# Shaping a minibinder against YkuV

The target is YkuV, a bacterial thiol-disulfide oxidoreductase. The site spans several surface loops and neighbouring stretches of helix, where aromatic side chains sit among charged and polar groups. A 65-residue minibinder lays two helices across it.

Target sequence: MALKMDAPLPSLSGVDDWLNGPEVKDEDLKGHPVLIHFWALSCGACKESLPDLNRWVDEYGSKGLKIISVHMPRQESDTNIPAVVECAKEWEMKQPCAIDNWHTITDRFENQYVPALYVFDSEHKMRHRQAGEKAVKMTEPVVQRLLGLTTAKEV

Starting binder sequence: NEEEEEEEDEGEEDEEARQEERRQMIELLRFIRSLLKRLPNNPENAKRIRRLKRMYRRLKAELGL

Modelled complex:
């Protein structure tokens, strides 16, 4: 993995097929913290993470976090767009999702694993990245701190 | 081996994670090779082919291939 702390958010351009809304453009993200989520249709561990990610769309999206998924195929069957659409509906995904069948976005992130999460602050500098089945749980505290939602408010 | 057993659950979880990462890299390497075989080698695809070849070379290096 090549992205380093403080790396700028790579462009999301060059992907024709998007779910759950139109292509997300750089201007749509200006001034907002951003979370990028890589997943694949064939990835069992990715599915275990989806309920938590769906909750984040509701809870942290309302606080300004922009959450974008990138479907990153790992095998030829993953490139079947109708199958990806059906999977996204089954798991009730709400965030915009780029269908990255040619790895255009994947290559800019140099992402090699799914599931994977990348967190960028409101100036679009990378503050966290995490891959693997525990990525969602390990990332949530970073999201909370970035949004000013610390445990101090709960005391 | 008893020393290996003393490296216990934490070492086993780390090893399982490394094995999964290697498995995913091999899977990705195979997928990129498949993409490169299917893409017509023409000016419209030149940029995409260059990106895919770059990732392919990086994965091979990381895998020691």
């Amino acid at each position: 993995m090549a992205l380093k702390m403080d790396a700028p958010l790579p462009s999301l351009s060059g992907v024709d097929d998007w779910l759950n809304g139109p292509e997300v453009k750089d201007e749509d993200l200006k001034g907002h913290p951003v979370l990028i989520h890589f997943w694949a249709l064939s990835c069992g561990a990715c599915k275990e993470s989806l309920p938590d990610l769906n909750r984040w769309v509701d809870e942290y999206g309302s606080k300004g976090l922009k959450i974008i998924s990138v479907h990153m195929p790992r095998q030829e069957s993953d490139t079947n767009i109708p199958a990806v659409v059906e999977c996204a509906k089954e798991w009730e995904m709400k965030q915009p999702c780029a269908i990255d069948n040619w790895h255009t976005i994947t290559d800019r992130f140099e992402n090699q694993y799914v599931p994977a999460l990348y967190v960028f602050d409101s100036e679009h500098k990378m503050r966290h990245r995490q891959a693997g089945e525990k990525a969602v749980k390990m990332t949530e505290p970073v999201v909370q701190r970035l949004l000013g939602l610390t445990t101090a408010k709960e005391v | 081996n008893e020393e290996e057993e003393e490296e216990e659950d934490e070492g086993e979880e780390d090893e399982e994670a490394r094995q999964e990462e290697r498995r995913q890299m091999i899977e990705l390497l195979r997928f990129i090779r498949s993409l490169l075989k299917r893409l017509p080698n023409n000016p419209e695809n030149a940029k995409r082919i260059r990106r895919l070849k770059r990732m392919y070379r990086r994965l091979k290096a990381e895998l020691g291939l």

All structures and binding effects here are model predictions, so experiments might show something different. Each variant is made from, and compared with, the best design so far, called the template.

## The target surface from Asp107 to Val114

Binder Glu62, near the end of helix 2, hydrogen-bonds to target Gln112. With arginine in place of Glu62, does the binder hold the target more tightly or more loosely?

More loosely, the model predicts, so the starting design remains the template. Arg62 keeps the bond to Gln112 and adds one to target Tyr113, while binder Met55 and Arg58 reach target Gln112 and Met1, respectively. These added contacts do not explain the loss.

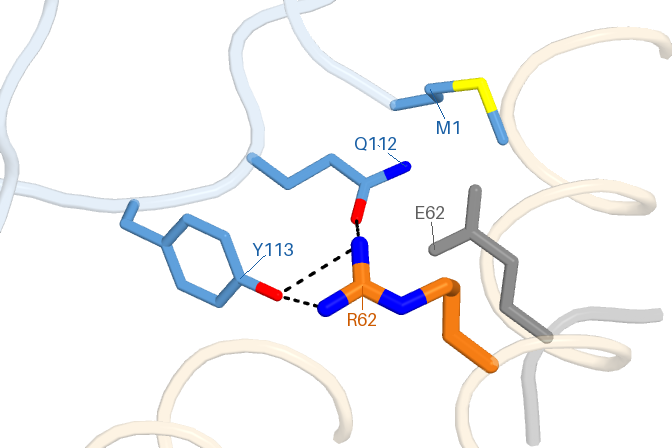
Arginine (orange) in place of binder Glu62 (gray), with target Met1, Gln112 and Tyr113 in blue. Here and below, any dashes link polar atoms that lie close in one sampled model; some don't hold up in repeat predictions, and the text doesn't count them.

On helix 2, binder Arg51 rests against target Asp107, and binder Leu52 grazes target Trp102 and His103. Will tryptophan in place of Arg51, with valine in place of Leu52, let the binder engage more strongly?

No, it is predicted to engage less strongly, and both mutations are dropped. Trp51 lies against target Thr104, Asp107 and Arg108, while Val52 only brushes Trp102. Removing a positive charge beside an aspartate may be costly, though the smaller valine could also contribute.

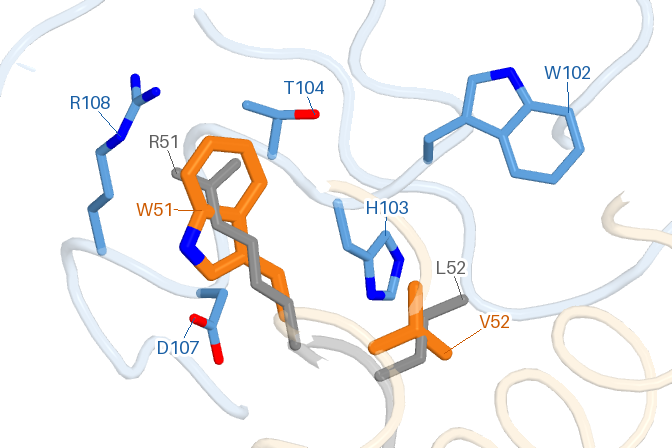
Tryptophan in place of Arg51 and valine in place of Leu52, with target Trp102, His103, Thr104, Asp107 and Arg108.

Binder Gln24, on helix 1, touches target Tyr113 and hydrogen-bonds to the backbone of target Val114. Binder Leu59, on helix 2, meets target Gln112. Does a variant with asparagine in place of Gln24 and phenylalanine in place of Leu59 outperform the template?

It underperforms in predicted binding and is set aside. Phe59 still meets Gln112, but Asn24 trades the glutamine's contacts for a hydrogen bond to target Arg74, which loses its salt bridge to binder Glu27. The shorter amide probably cannot reach Val114, although either mutation may be responsible.

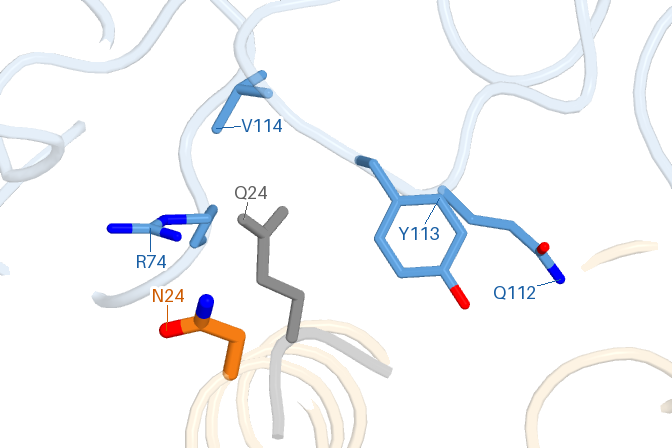
Asparagine in place of Gln24, with target Arg74, Gln112, Tyr113 and Val114.

Should leucine in place of Gln24, alone at that contact with target Tyr113 and Val114, count as a gain-of-binding mutation?

No, the computed loss is large, and glutamine stays. Leu24 merely skims target Arg74, and binder Glu27 again loses its salt bridge. A hydrocarbon side chain cannot hydrogen-bond to the target backbone, which suggests that this position needs a polar tip as well as length.

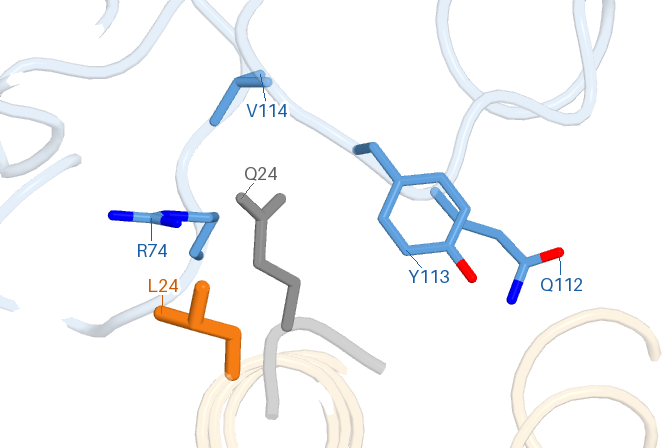
Leucine in place of Gln24, with target Arg74, Gln112, Tyr113 and Val114.

## The target loops around Arg74 and Trp102

Further along helix 1, binder Ser34 touches target Glu76 and hydrogen-bonds to it. Is binding tighter or looser with glycine in place of Ser34?

Neither: the variant is expected to bind about as well, and the template is unchanged. Gly34 makes no lasting target contact. The serine's bond seems to be worth little, perhaps because water can satisfy the glutamate just as well.

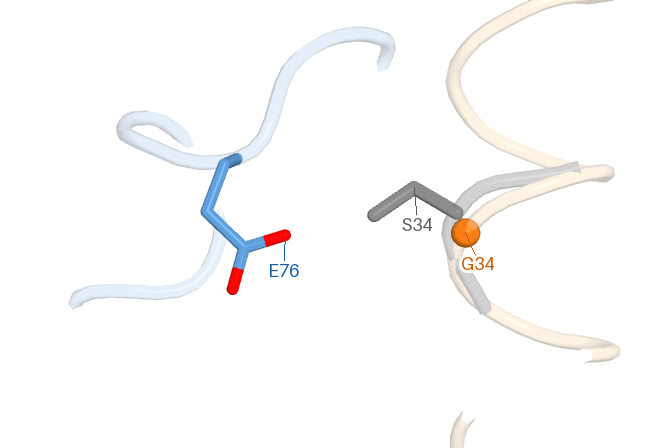
Glycine in place of Ser34, with target Glu76.

Also on helix 1, binder Glu21 leans on target Tyr113, and binder Phe31 nestles among target Pro73, Arg74, Gln75, Glu76, Thr79 and His103. Will tyrosine in place of Glu21 and tryptophan in place of Phe31 strengthen engagement?

No, modelled engagement is far weaker, and neither is kept. Tyr21 still touches Tyr113, and Trp31 retains the old neighbours except His103. Contacts also lapse elsewhere, including the bond from binder Glu62 to target Gln112. The bulkier indole may shift the binder, but its effect cannot be separated from the tyrosine's.

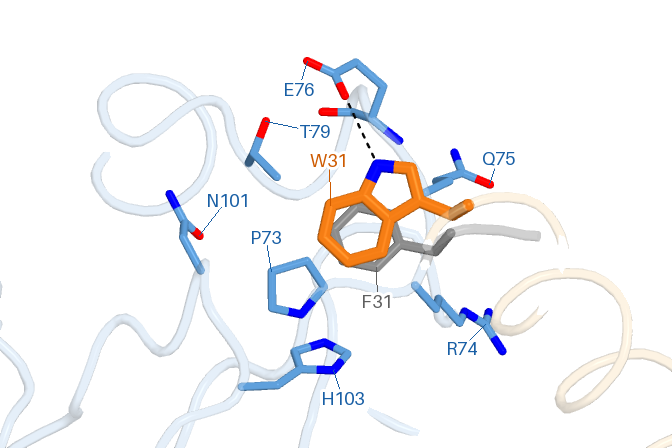
Tryptophan in place of Phe31, with target Pro73 through Glu76, Thr79, Asn101 and His103.

Binder Arg48, on helix 2, lies against target Trp102. Does the variant with tyrosine in place of Arg48 outperform the template?

Yes, it does better in predicted binding and becomes the template. Tyr48 stays against Trp102 and hydrogen-bonds to target His103 and the backbone of target Asn101. Nearby, binder Arg51 gains a bond to the Trp102 backbone, although binder Phe31 loses touch with target Thr79 and His103. Tyrosine likely suits this loop because its rigid ring covers the tryptophan while holding a hydroxyl near polar partners.

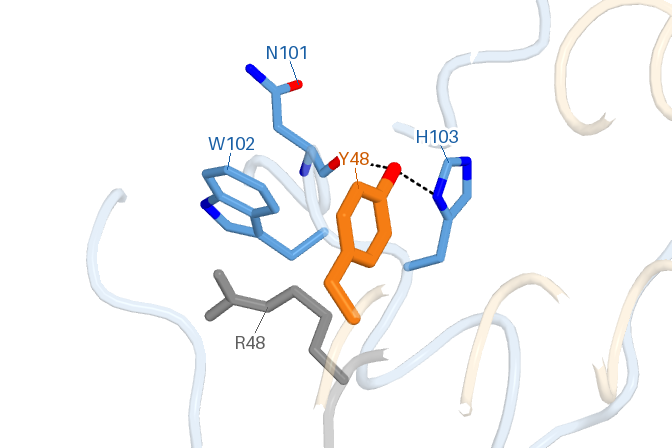
Tyrosine in place of Arg48, with target Asn101, Trp102 and His103.

In this template, binder Glu13 on helix 1 forms a salt bridge with target Lys134, and binder Phe31 sits against target Pro73 through Glu76. Do phenylalanine in place of Glu13 and isoleucine in place of Phe31 bring a gain in binding?

No, they bring a large predicted loss and are discarded. The model cannot place this binder reliably, so there are no new contacts to interpret. Branched isoleucine may be a poor substitute for a flat ring, but the mutation at position 13 could matter too.

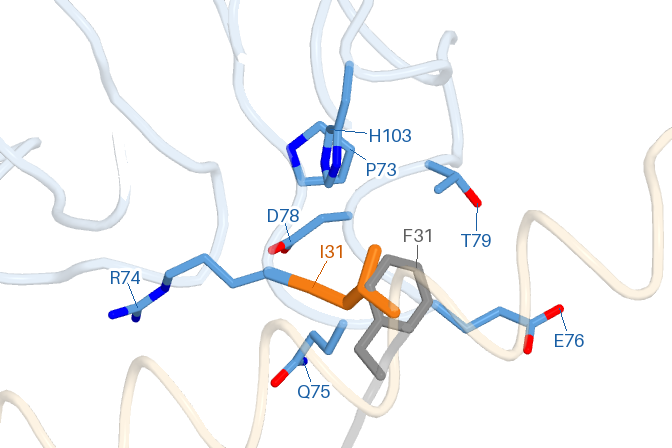
Isoleucine in place of Phe31, with target Pro73 through Glu76, Asp78, Thr79 and His103.

Binder Glu13 pairs with target Lys134, and binder Glu27, midway along helix 1, pairs with target Arg74. With serine in place of Glu13 and glutamine in place of Glu27, is the target held more tightly or more loosely?

More tightly, by prediction, and both mutations enter the template. Ser13 hardly reaches Lys134, while Gln27 lies along Arg74 and hydrogen-bonds to target Gln75. Exposed salt bridges often contribute little, and a neutral amide may fit this loop better, but the gain belongs to the two mutations together.

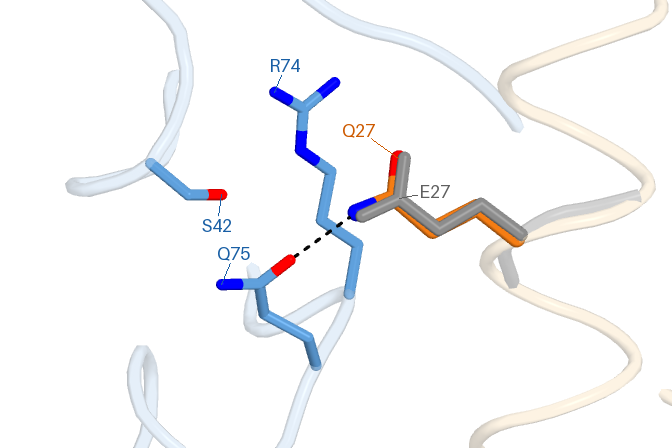
Glutamine in place of Glu27, with target Ser42, Arg74 and Gln75.

## The amino-terminal end of helix 1

Binder Glu10 and Gly11 have no persistent contact with the target. Will valine in place of Glu10 and tyrosine in place of Gly11 make the binder engage more strongly?

No, less strongly according to the model, so the template stands. Val10 just grazes target Lys134, Tyr11 finds no stable partner, and distant binder Glu62 no longer rests against target Met1. The added hydrophobic surface apparently has little to cover.

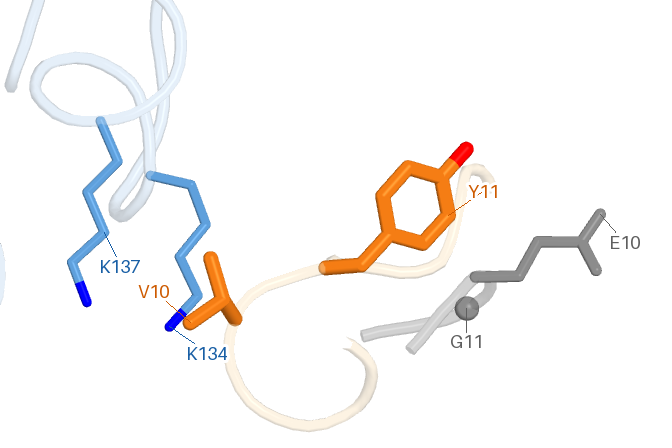
Valine in place of Glu10 and tyrosine in place of Gly11, with target Lys134 and Lys137 and the old binder overlaid on the new pose.

Does valine in place of Glu10 alone, at a position with no regular target partner, outperform the template?

No, computed binding is on par, and the mutation is not adopted. Val10 also stays clear of the target. This points to Tyr11, at least in combination with valine, as the source of the previous loss, though the contacts do not show why.

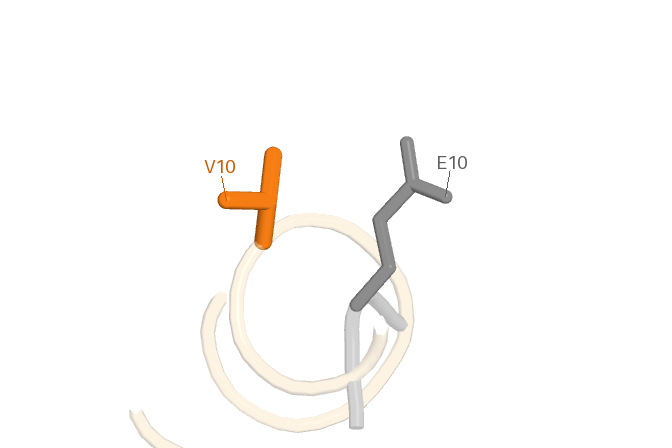
Valine in place of Glu10, with the old binder overlaid on the new pose and no target residue near enough to draw.

## The contacts of binder positions 48 and 28

Binder Tyr48 covers target Trp102 and hydrogen-bonds to target Asn101 and His103. Should arginine in place of Tyr48, restoring the original residue, be considered a gain-of-binding mutation?

No, predicted binding falls sharply, and tyrosine stays. Arg48 still touches Trp102 but lacks the hydrogen bonds, and binder Arg51 slips away from His103. Added contacts from binder Leu28, Phe31 and Leu35 do not compensate. Simply touching Trp102 appears insufficient at this position.

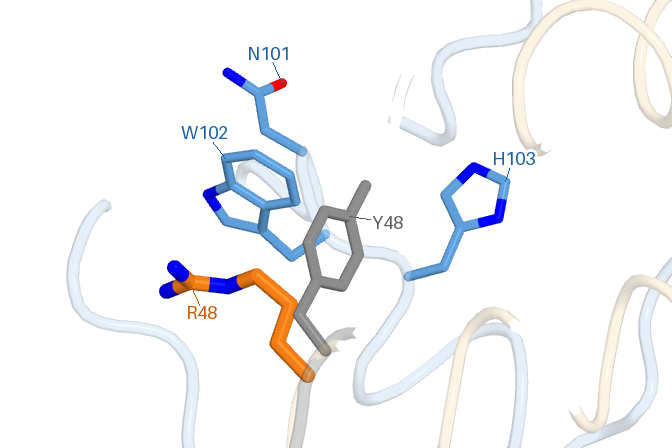
Arginine in place of Tyr48, with target Asn101, Trp102 and His103.

Binder Leu28, on helix 1, sits against target Arg74 and Gln112, while binder Glu10 remains off the interface. Do valine in place of Glu10 and isoleucine in place of Leu28 tighten or loosen binding?

They loosen it greatly in the model and are not retained. Ile28 keeps Arg74 but exchanges Gln112 for target Met72. Binder Met25 leaves target Tyr113, and binder Tyr48 loses its hydrogen bonds. Since Val10 alone is neutral, isoleucine is the likely cause, perhaps because branching next to the backbone changes how the helix seats.

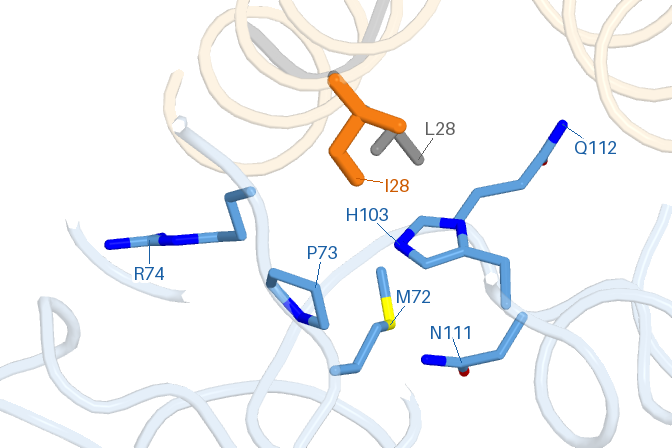
Isoleucine in place of Leu28, with target Met72, Pro73, Arg74, His103, Asn111 and Gln112.

The template still has Leu28 against target Arg74 and Gln112, and Tyr48 against target Asn101 through His103. Does combining isoleucine in place of Leu28 with arginine in place of Tyr48 outperform it?

No, the combination is predicted to underperform and is dropped. Ile28 again meets target Met72 and Arg74, binder Met25 again leaves target Tyr113, and Arg48 keeps only Trp102. The loss is milder than with Arg48 alone, so the effects do not simply add. Both mutations may sacrifice the same hydrogen bonds, but that does not explain the partial recovery.

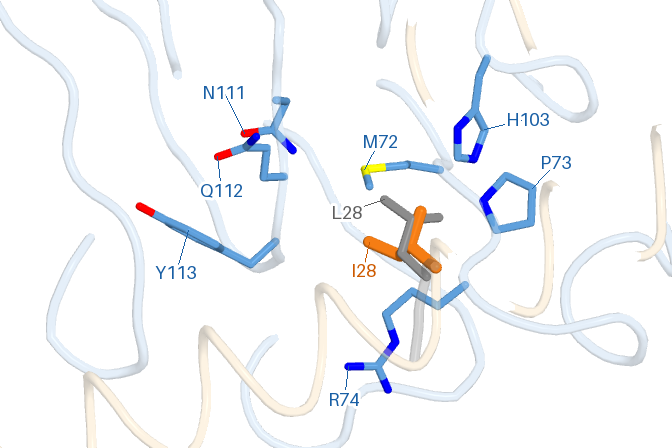
Isoleucine in place of Leu28, with target Met72 through Arg74, His103 and Asn111 through Tyr113.

## The target's acidic and aromatic patches

Binder Arg38 on helix 1 forms a salt bridge with target Glu76, as binder Arg54 on helix 2 does with target Asp107. Do histidine in place of Arg38 and glycine in place of Arg54 make a gain-of-binding variant?

No, the predicted effect is neutral, and the arginines stay. Neither new residue keeps a steady hold on the target. These salt bridges seem dispensable, possibly because they are exposed to water and other binder residues also meet the same acids.

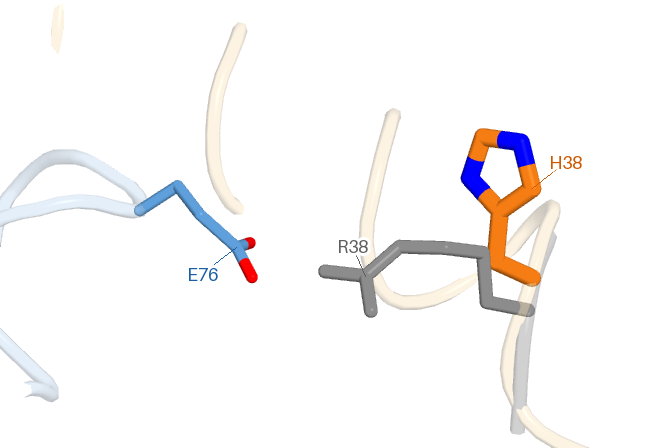
Histidine in place of Arg38, with target Glu76.

Binder Glu21 rests on target Tyr113. Will isoleucine in place of Glu21 give stronger engagement?

No, the variant is expected to engage about as strongly, so the template keeps glutamate. Ile21 rests on the same ring. This contact probably depends on side-chain carbons that either residue can supply, with charge mattering little.

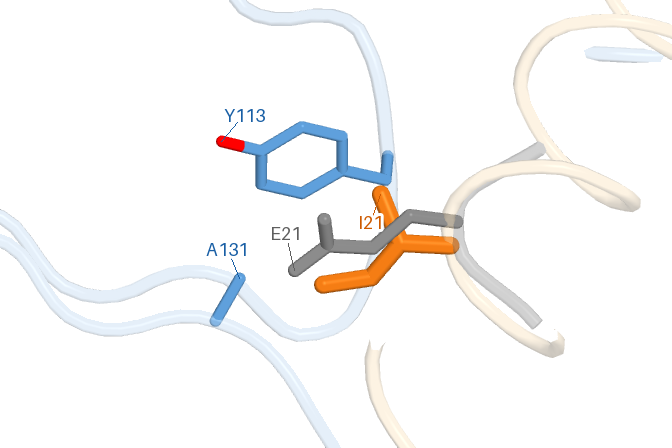
Isoleucine in place of Glu21, with target Tyr113 and Ala131.

Binder Gln24 now touches target Tyr113 and Val114 and hydrogen-bonds to target Arg74 and the Val114 backbone. Binder Arg38 pairs with target Glu76. Is binding tighter or looser with histidine in place of Gln24 and phenylalanine in place of Arg38?

Far looser, the model predicts, and the variant is rejected. No dependable bound arrangement emerges. Because losing Arg38 is tolerated in an earlier variant, suspicion falls on His24, whose ring may not reproduce glutamine's reach and bonding geometry. A penalty from Phe38 remains possible.

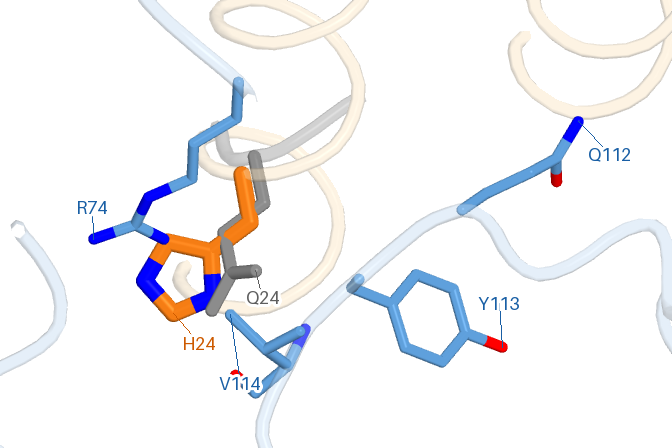
Histidine in place of Gln24, overlaid on the template's pose, with target Arg74, Gln112, Tyr113 and Val114.

Binder Met25, on helix 1, lies across target Gln112 and Tyr113, while binder Tyr48 covers target Trp102 and bonds to its neighbours. Does a variant with tryptophan in place of Met25 and phenylalanine in place of Tyr48 outperform the template?

No, its computed binding falls far short, and neither mutation is kept. Trp25 makes only glancing contact with Gln112, and binder Gln24 loses its bond to target Arg74. Phe48 stays on Trp102 but has no hydroxyl for hydrogen bonding. Excess bulk at position 25 and the missing hydroxyl are both plausible causes.

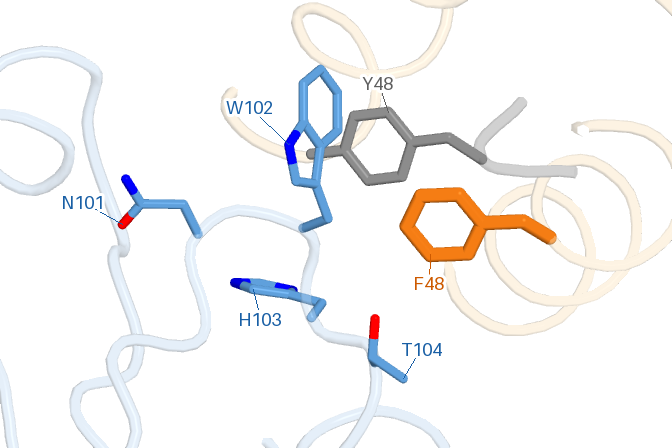
Phenylalanine in place of Tyr48, with target Asn101 through Thr104.

Binder Gln24 links target Arg74 with Tyr113 and Val114, and binder Tyr48 holds target Asn101 through His103. Should leucine in place of Gln24 with phenylalanine in place of Tyr48 be considered a gain in binding?

No, the predicted loss is large, and the template stands. The model finds no trustworthy placement for this binder. Leucine at position 24 is already very damaging alone in the starting design, so the separate cost of removing the tyrosine hydroxyl remains unknown.

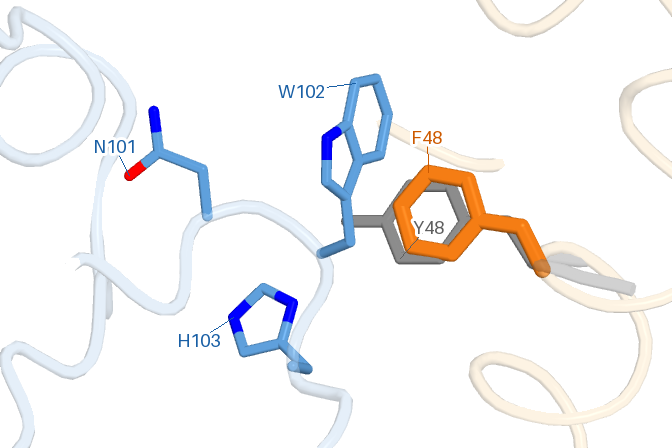
Phenylalanine in place of Tyr48, overlaid on the template's pose, with target Asn101, Trp102 and His103.

## The whole interface

The best design overall carries serine in place of Glu13, glutamine in place of Glu27 and tyrosine in place of Arg48. It is predicted to bind far better than the starting design, and its interface is modelled with confidence.

Final binder sequence: NEEEEEEEDEGESDEEARQEERRQMIQLLRFIRSLLKRLPNNPENAKYIRRLKRMYRRLKAELGL

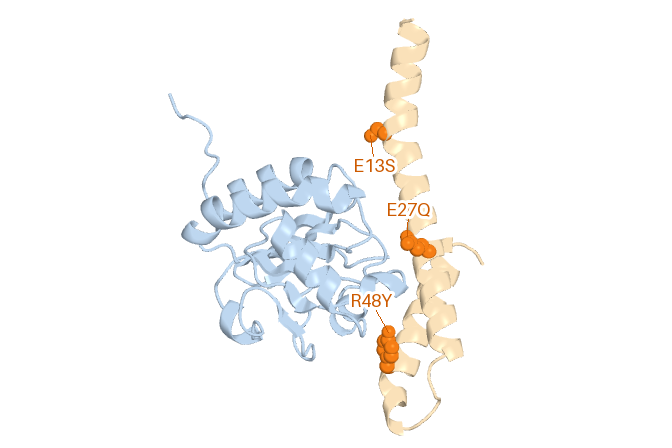
The final complex, with the target in pale blue, the binder in pale orange and side chains that differ from the start as orange spheres.

The predictions most clearly favor glutamine at binder position 24 and tyrosine at 48. Each lies against a target aromatic ring while hydrogen-bonding to nearby target backbone: Gln24 at Tyr113 and Val114, and Tyr48 at Trp102 and Asn101.

Along helix 1, they also favor leucine over isoleucine at 28, flexible methionine at 25 and phenylalanine at 31, although the last two are changed only alongside other mutations. Neutral, polar Ser13 and Gln27 are preferred as a pair over glutamates. On helix 2, the favored design keeps Arg51 beside target Asp107, and glutamate does better than arginine at 62.

Binder positions 10, 21, 34, 38 and 54 each tolerate a substitution, even where it removes a salt bridge or hydrogen bond. The predictions argue against a purely hydrophobic side chain at 24, arginine at 48 and branching next to the backbone at 28. More tentatively, they discourage tyrosine at 11, isoleucine at 31 and bulky tryptophan at 25, 31 or 51.